Engineer: How does a nanobody hold a largely helical surface that mixes greasy side chains with histidines and glutamates, which are costly to strip of water? The target is a plasmid stabilization protein from Planctomycetota.

Target sequence: MIRIHPGAHAESAEAHLHYLAENAETAERFLNAVIDGYATAAASPLRWPQDEDGFRRYKLPDFPYLIFYEVLPDGIHVFAVAHGARKPGYWHDRAGL

Starting nanobody: QVQLVESGGGLVQAGGSLRLSCAVSGRTSSNDNIGWFRQAPGKEREFVAGISQPFGFQYVADSAKGRFTISRDNAKNSVYLQMDSLKPEDTALYYCAAGFPRREDGDREISPTGYWGQGTQVTVSS

Co-folded model of the target and the binder:
């Protein structure tokens, strides 16, 4: 099971809009990378680096974006699709912290 | 149900200006992008300009930068495309779109399409 916080959805949607303005093919590749990234994180939820607060991150191949998520008994809960230059932990409010 | 109604298209000479309007009615997510796409005869539909939600950042395709401006009027629930310095290659059917890319609930799939209007024709004569 993959749960996506509305804030993470908004972030991936805005990033897609950014790439659409530059190149439609790159925008499509970005959407696919996000979809594949969700699946990759969910398939091996404990494989990817963990921060001090117990959240995990998965870096999208070929894009400067990270998927931040928590591990659930039956899947993952994604809280952010964040550009790598953003302040660490800006999305913690979404997780009730 | 979301409805999008475009207006403001027409015939204009090269170098001229038009302003397209998109009236949005019905329920949309506060996280939905809204913007404009166009399709010329024999070509695929292409992005023109968009506004992100909820923060309202504006994005304009390279082919239209410096000539087209997108804006939003939240009180009228409307989005506008100001088109200046029009060229014959801008001739197309212009569509307002909202909710792109579409998010399927509980699914790994993200659809690149959302809600679309019927389109308004812009014809630029040389």
């Amino acid at each position: 099971m993959i749960r996506i916080h509305p804030g993470a959805h908004a972030e991936s949607a805005e990033a897609h809009l950014h790439y659409l303005a530059e190149n439609a093919e790159t925008a499509e590749r970005f959407l696919n990378a996000v979809i594949d990234g969700y699946a990759t994180a969910a398939a091996s939820p404990l494989r990817w680096p963990q921060d001090e607060d117990g959240f995990r991150r998965y870096k999208l191949p070929d894009f400067p974006y990270l998927i931040f998520y928590e591990v659930l008994p039956d899947g993952i809960h994604v809280f952010a699709v964040a550009h790598g230059a953003r302040k660490p932990g800006y999305w913690h409010d979404r997780a009730g912290l | 149900q979301v409805q999008l109604v475009e207006s403001g298209g027409g015939l204009v000479q090269a170098g001229g200006s038009l302003r397209l309007s998109c009236a949005v009615s019905g329920r949309t997510s506060s996280n939905d992008n809204i913007g404009w796409f166009r399709q010329a005869p024999g070509k695929e539909r292409e992005f023109v300009a968009g506004i992100s939600q909820p923060f309202g950042f504006q994005y304009v395709a390279d082919s239209a930068k410096g000539r087209f401006t997108i804006s939003r009027d939240n009180a009228k629930n409307s989005v506008y495309l100001q088109m200046d310095s029009l060229k014959p290659e801008d001739t197309a059917l212009y569509y307002c779109a909202a909710g792109f890319p579409r998010r399927e609930d509980g699914d790994r799939e993200i659809s690149p399409t959302g809600y679309w209007g019927q389109g308004t024709q812009v014809t630029v004569s040389s």

Analyst: Every structure and binding outcome here is a computed prediction, with no assay behind it. Numbering runs sequentially along each chain, not by an antibody scheme. Initially, the binder's CDR1 touches target P6, A10, A13 and L17, while CDR2 gathers around target E14. Framework F37 and F47 meet target L20, and CDR3 reaches target A13, H16, L17 and L31. Each mutant is compared with the parent, the best design so far.

Engineer: How does the binder mutant N33→I/I110→L affect the bound state?

Analyst: It is predicted to be greatly destabilised, with no reliable pose. In CDR1, N33 hydrogen bonds to the backbone of target A13 and packs against A13 and L17. Isoleucine cannot make that side-chain bond, a plausible cause, although I110 in CDR3, without steady contact at this stage, changes too.

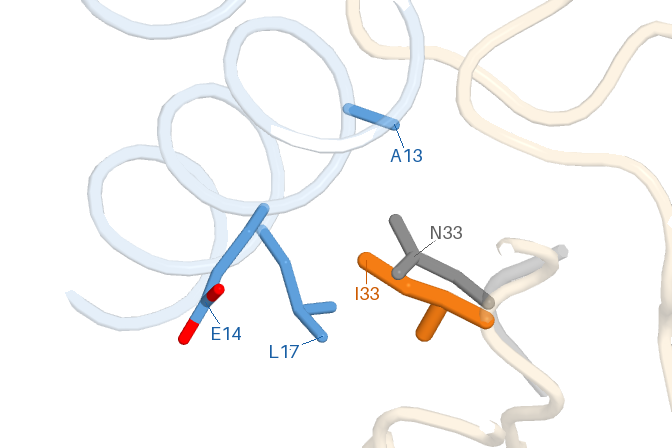
N33→I overlaid on the parent's pose near target A13, E14 and L17, with the old side chain gray, the new orange and target residues blue. These views use one predicted model apiece and draw its polar contacts as dashes; some don't hold up in repeat predictions, and the text doesn't count them.

Engineer: What is the verdict on G50→E/G106→Y?

Analyst: Very unfavourable; predicted binding falls sharply and the placement becomes uncertain. G50 in CDR2 grazes target L17, and G106 in CDR3 has no lasting contact. A charge beside leucine may be costly, as may replacing either flexible glycine.

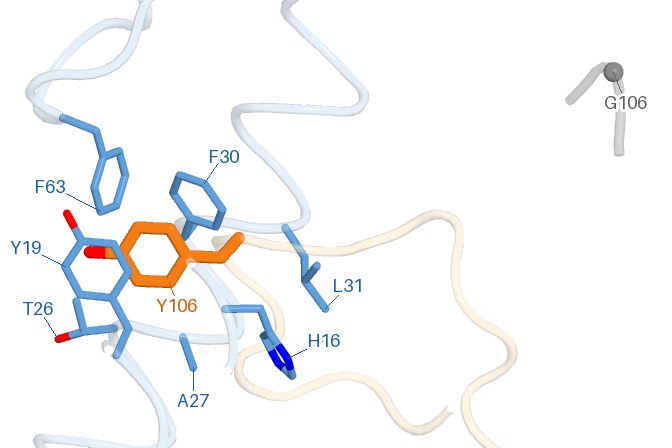
G106→Y overlaid on the parent's pose near target H16, Y19, F30 and L31.

Engineer: Is F55→T/R103→W beneficial for engaging the target?

Analyst: Yes, the prediction improves, and this becomes the parent. Neither old residue held the target steadily. Now T55 in CDR2 hydrogen bonds to and packs against target E14, while W103 in CDR3 covers target I2, I4 and Y38. A hydroxyl suits a carboxylate and an indole suits a hydrophobic patch, so both may contribute. Binder N31 also gains packing on target P6, while F57 eases off E14.

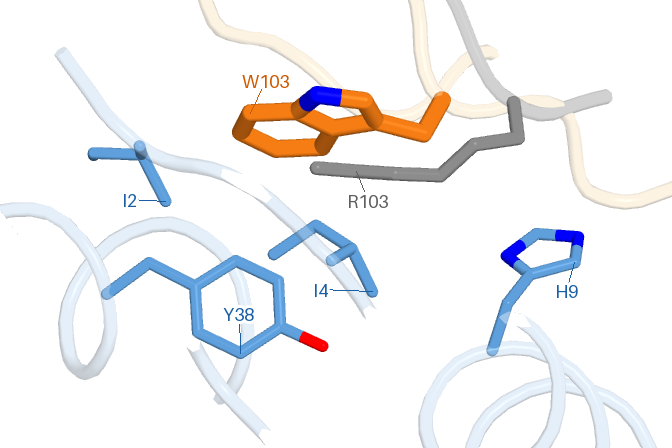
R103→W with target I2, I4, H9 and Y38.

Engineer: What does T55→S do to the complex?

Analyst: The modelled complex is less stable. Serine keeps the hydrogen bond to target E14 but loses the packing. Binder Y59 also loses its E14 packing, gaining target A21, and N31 leaves target P6. Threonine's methyl group apparently adds a fit that the hydroxyl alone cannot supply.

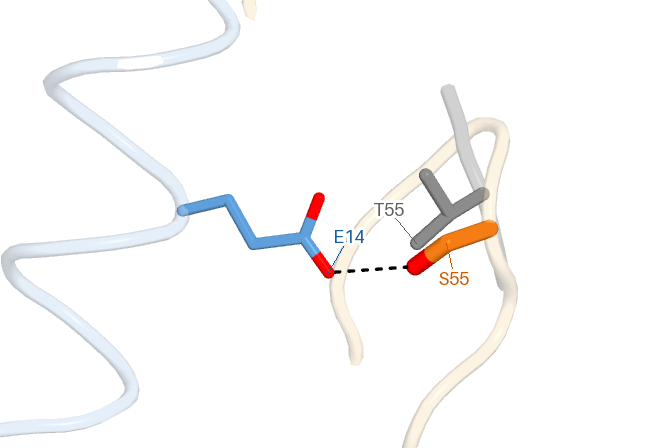
T55→S beside target E14.

Engineer: How would you judge G50→W/S52→Y?

Analyst: Expected binding drops steeply, and no convincing pose emerges. These small CDR2 residues lie close to the target helix, G50 by L17 and S52 hydrogen bonded to E14. Two large rings probably crowd that space.

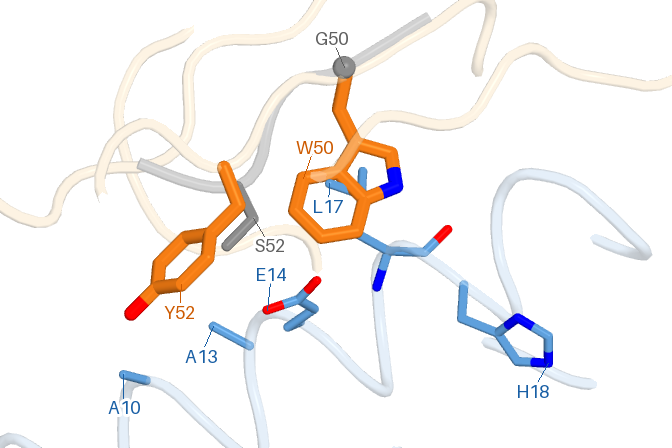
G50→W/S52→Y overlaid on the parent's pose near target A13, E14, L17 and H18.

Engineer: Does D105→E help engagement?

Analyst: Yes, it is predicted to help, and it is carried forward. D105 in CDR3 only brushes target I2, and the longer glutamate, with the same charge, makes no steady contact. The contacts do not explain this gain.

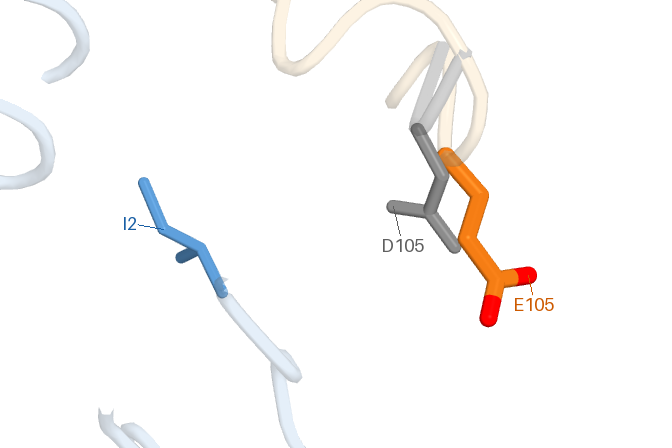
D105→E near target I2.

Engineer: How does the bound state respond to N33→L/W103→Y?

Analyst: It is severely destabilised in the prediction, leaving no trustworthy pose. Leucine removes the amide that bonds to the backbone of target A13, and tyrosine offers less surface to target I2, I4 and Y38. Either could matter, though both mutants with a hydrophobic residue 33 fare badly.

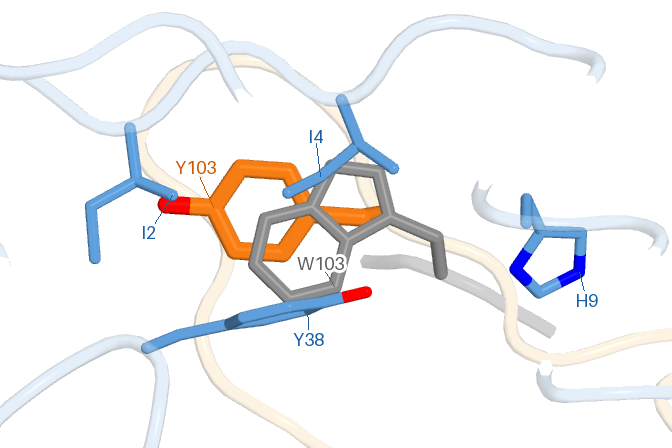
W103→Y overlaid on the parent's pose near target I2, I4, H9 and Y38.

Engineer: And your verdict on P101→L?

Analyst: Strongly unfavourable for predicted binding, with the pose left in doubt. P101 in CDR3 packs against target A13, H16 and L31, and its backbone hydrogen bonds to target H9. Leucine is also hydrophobic, so I infer that proline's compact shape, or its restraint on the loop, is what counts.

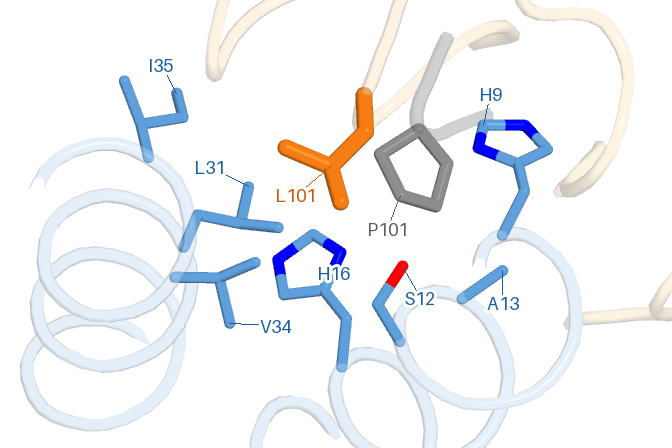
P101→L among target H9, A13, H16 and L31.

Engineer: Would F57→R/E109→T count as beneficial?

Analyst: Yes, computed binding improves, giving a new parent. F57 in CDR2 was scarcely touching target E14, whereas arginine forms a salt bridge with it. Position 109 in CDR3 goes from no steady contact to skimming target I35, and P101 loses its packing on target H16. Charge pairing is the natural explanation, but removing the binder's glutamate may help too.

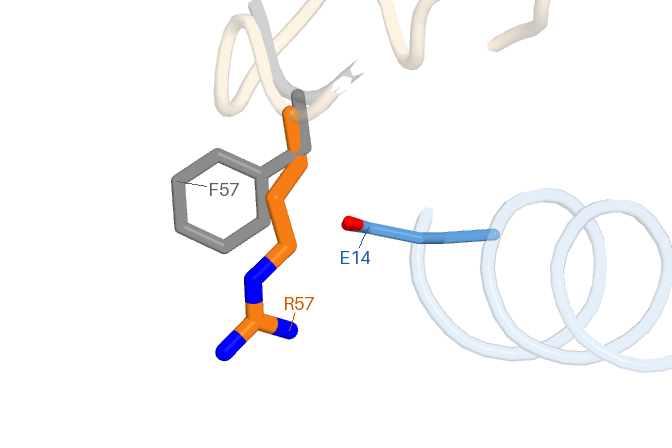
F57→R beside target E14.

Engineer: What is the impact of P101→L/I110→L?

Analyst: The predicted complex is much less stable. L101 retains proline's contacts and adds target H16. In this parent, I110 packs against target L31, V34 and I35, and leucine there loses L31. Binder N31 and N33 also lose packing on target P6 and A13. The extra bulk at 101 may shift the binder, and that swap already did badly alone.

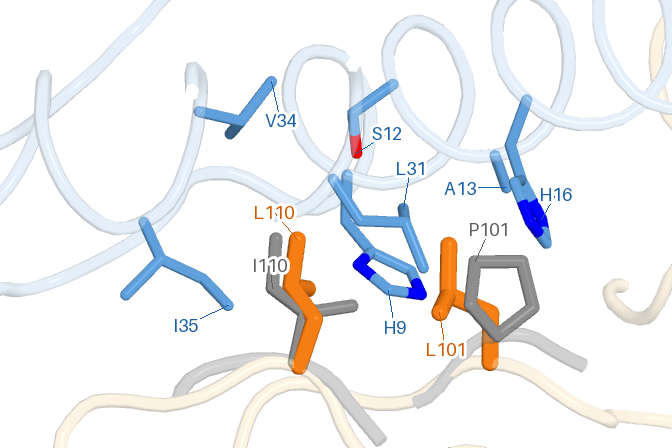
P101→L/I110→L with target A13, H16, L31, V34 and I35.

Engineer: How do you rate G99→I/P112→A?

Analyst: Very unfavourably; modelled binding goes far down. In CDR3, G99 had no steady contact, and isoleucine reaches target L17 and L20. A112 touches the target only faintly, as proline did. Although W103 gains target I35, binder N31, N33 and S52 lose packing on target P6, A13 and E14 respectively. The new contacts seem to cost existing ones.

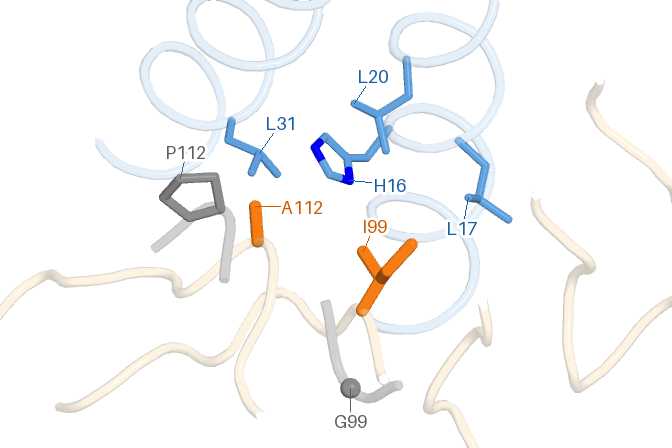
G99→I/P112→A with the parent overlaid on the new pose, near target H16, L17, L20 and L31.

Engineer: Does engagement benefit from G99→I/R102→I?

Analyst: No, the predicted harm is large. I99 again meets target L17 and L20, while position 102 in CDR3 gives up a glancing touch on target H9. The same CDR1 and CDR2 packing disappears. That repetition suggests the shared isoleucine wedges the binder out of position, though it never appears alone.

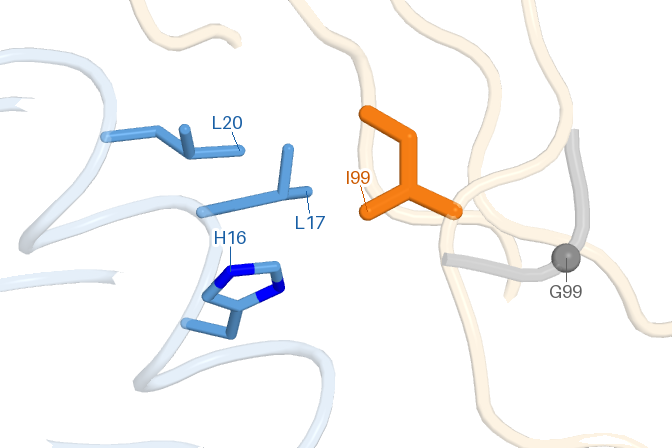
G99→I with the parent overlaid on the new pose, near target H16, L17 and L20.

Engineer: What happens to the bound state with S52→K/R108→I?

Analyst: It is heavily destabilised in the model, which finds no dependable pose. Lysine might seem a partner for target E14, but it is probably too long for the spot where serine bonds. R108 in CDR3 only grazes target M1, I2 and I35, and its share of the loss is unknown.

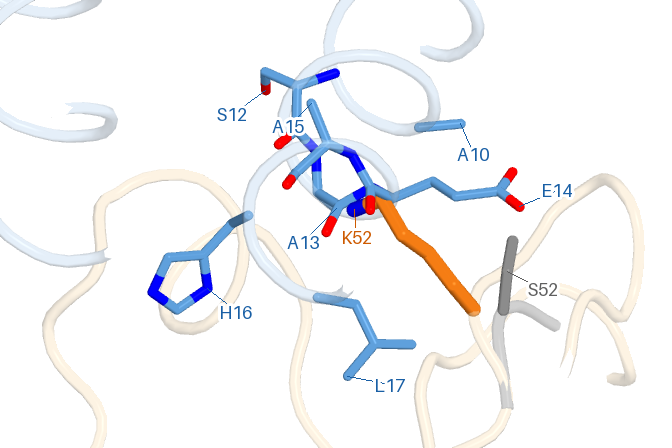
S52→K overlaid on the parent's pose near target A10, A13, E14 and L17.

Engineer: What verdict does G50→N/I110→T get?

Analyst: Predicted binding is far weaker, again without a credible pose. Asparagine adds polar bulk beside target L17, and threonine puts a hydroxyl where isoleucine met target L31, V34 and I35. Both plausibly mismatch their hydrophobic surroundings.

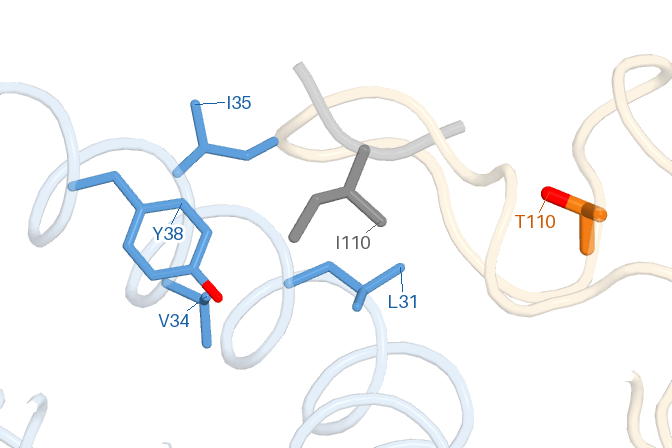
I110→T overlaid on the parent's pose near target L31, V34, I35 and Y38.

Engineer: Can T55→Y/W103→L be called beneficial?

Analyst: No, it is predicted to be detrimental. Y55 has a hydroxyl but loses hold of target E14, perhaps because it reaches too far. L103 keeps target I4 while losing I2 and Y38. Binder F100 and P101 gain target L20 and H16, and N31 loses target P6. The gains apparently fail to compensate.

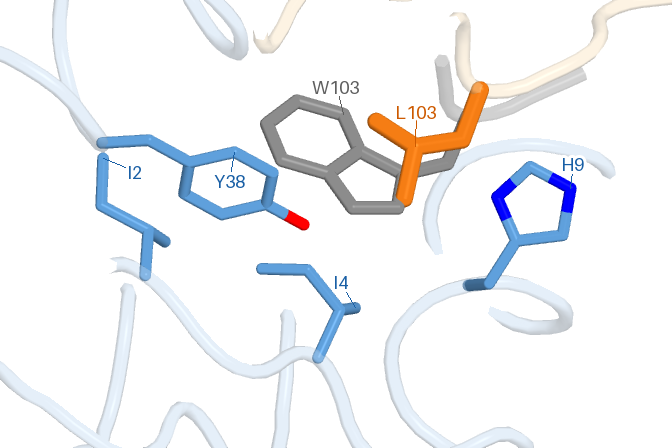
W103→L with target I2, I4, H9 and Y38.

Engineer: How would you characterise the effect of G50→S/R102→K?

Analyst: The computed bound state is destabilised. Serine packs against target L17, and lysine, like arginine, just brushes target H9. P101 and W103 gain target H16 and H9, but N31, N33 and S52 lose packing. Even a small side chain at 50 may displace the helix, although the lysine could contribute.

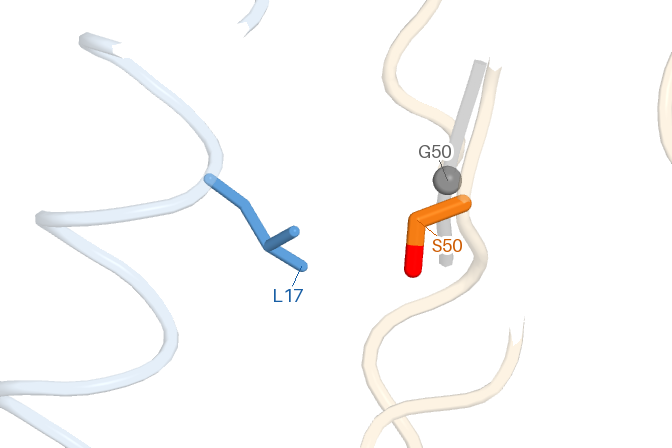
G50→S beside target L17.

Engineer: Where does N31→I/P101→Q leave binding?

Analyst: Much lower, by prediction. I31 loses target P6. Q101 trades the bond to target H9 for bonds to H16 and the A13 backbone, and adds H16 packing, while F100 gains target L20. However, framework D62 loses its backbone bond with target A21, and I110 loses target V34. More local hydrogen bonds seem not to repay a disturbed overall fit.

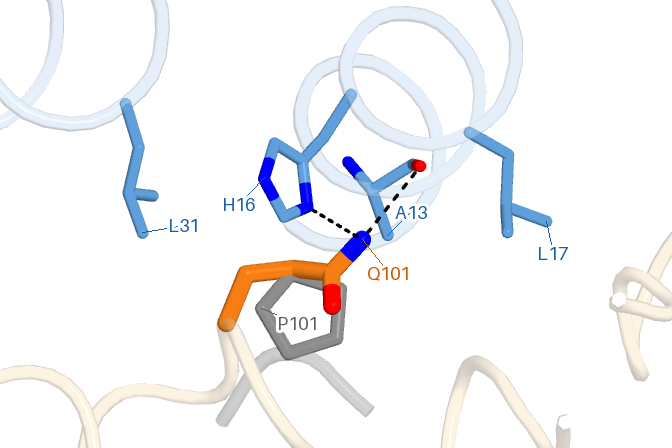
P101→Q with target A13, H16, L17 and L31.

Engineer: Which design is best overall?

Analyst: The one carrying F55→T/F57→R/R103→W/D105→E/E109→T. Its predicted binding is far better than the starting nanobody's, and its modelled interface is confident.

Final nanobody: QVQLVESGGGLVQAGGSLRLSCAVSGRTSSNDNIGWFRQAPGKEREFVAGISQPTGRQYVADSAKGRFTISRDNAKNSVYLQMDSLKPEDTALYYCAAGFPRWEEGDRTISPTGYWGQGTQVTVSS

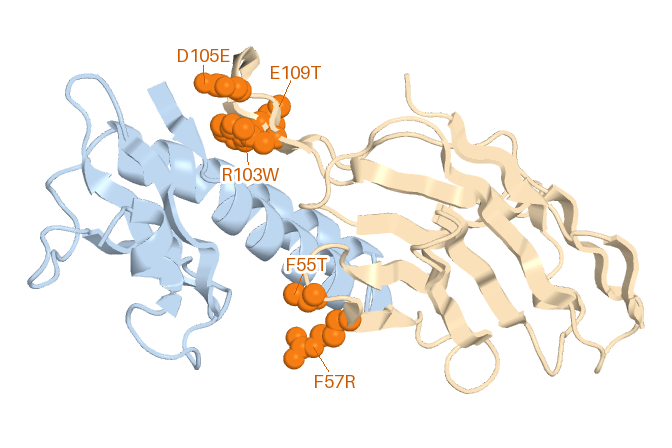
The final complex, with the target pale blue, the binder pale orange and the changed side chains as orange spheres.

Engineer: So what does this target want from a binder?

Analyst: The predictions favour polar partners around target E14: binder S52, T55 and Y59 for hydrogen bonds and packing, and R57 for a salt bridge. They favour hydrophobic cover elsewhere, with W103 across target I2, I4 and Y38, I110 against target L31, V34 and I35, and F47 and F100 on target L17. Binder N33 and D62 anchor the target backbone at A13 and A21, N31 rests on target P6, and P101 supplies a compact, rigid fit against target A13 and L31.

They argue against enlarging binder G50, S52 or G99, making 33 hydrophobic, shrinking 103, making 110 polar or replacing P101. Apart from the proline, those warnings rest on paired swaps, so individual blame is uncertain. Above all, the predictions favour new contacts that preserve the existing fit along the helix.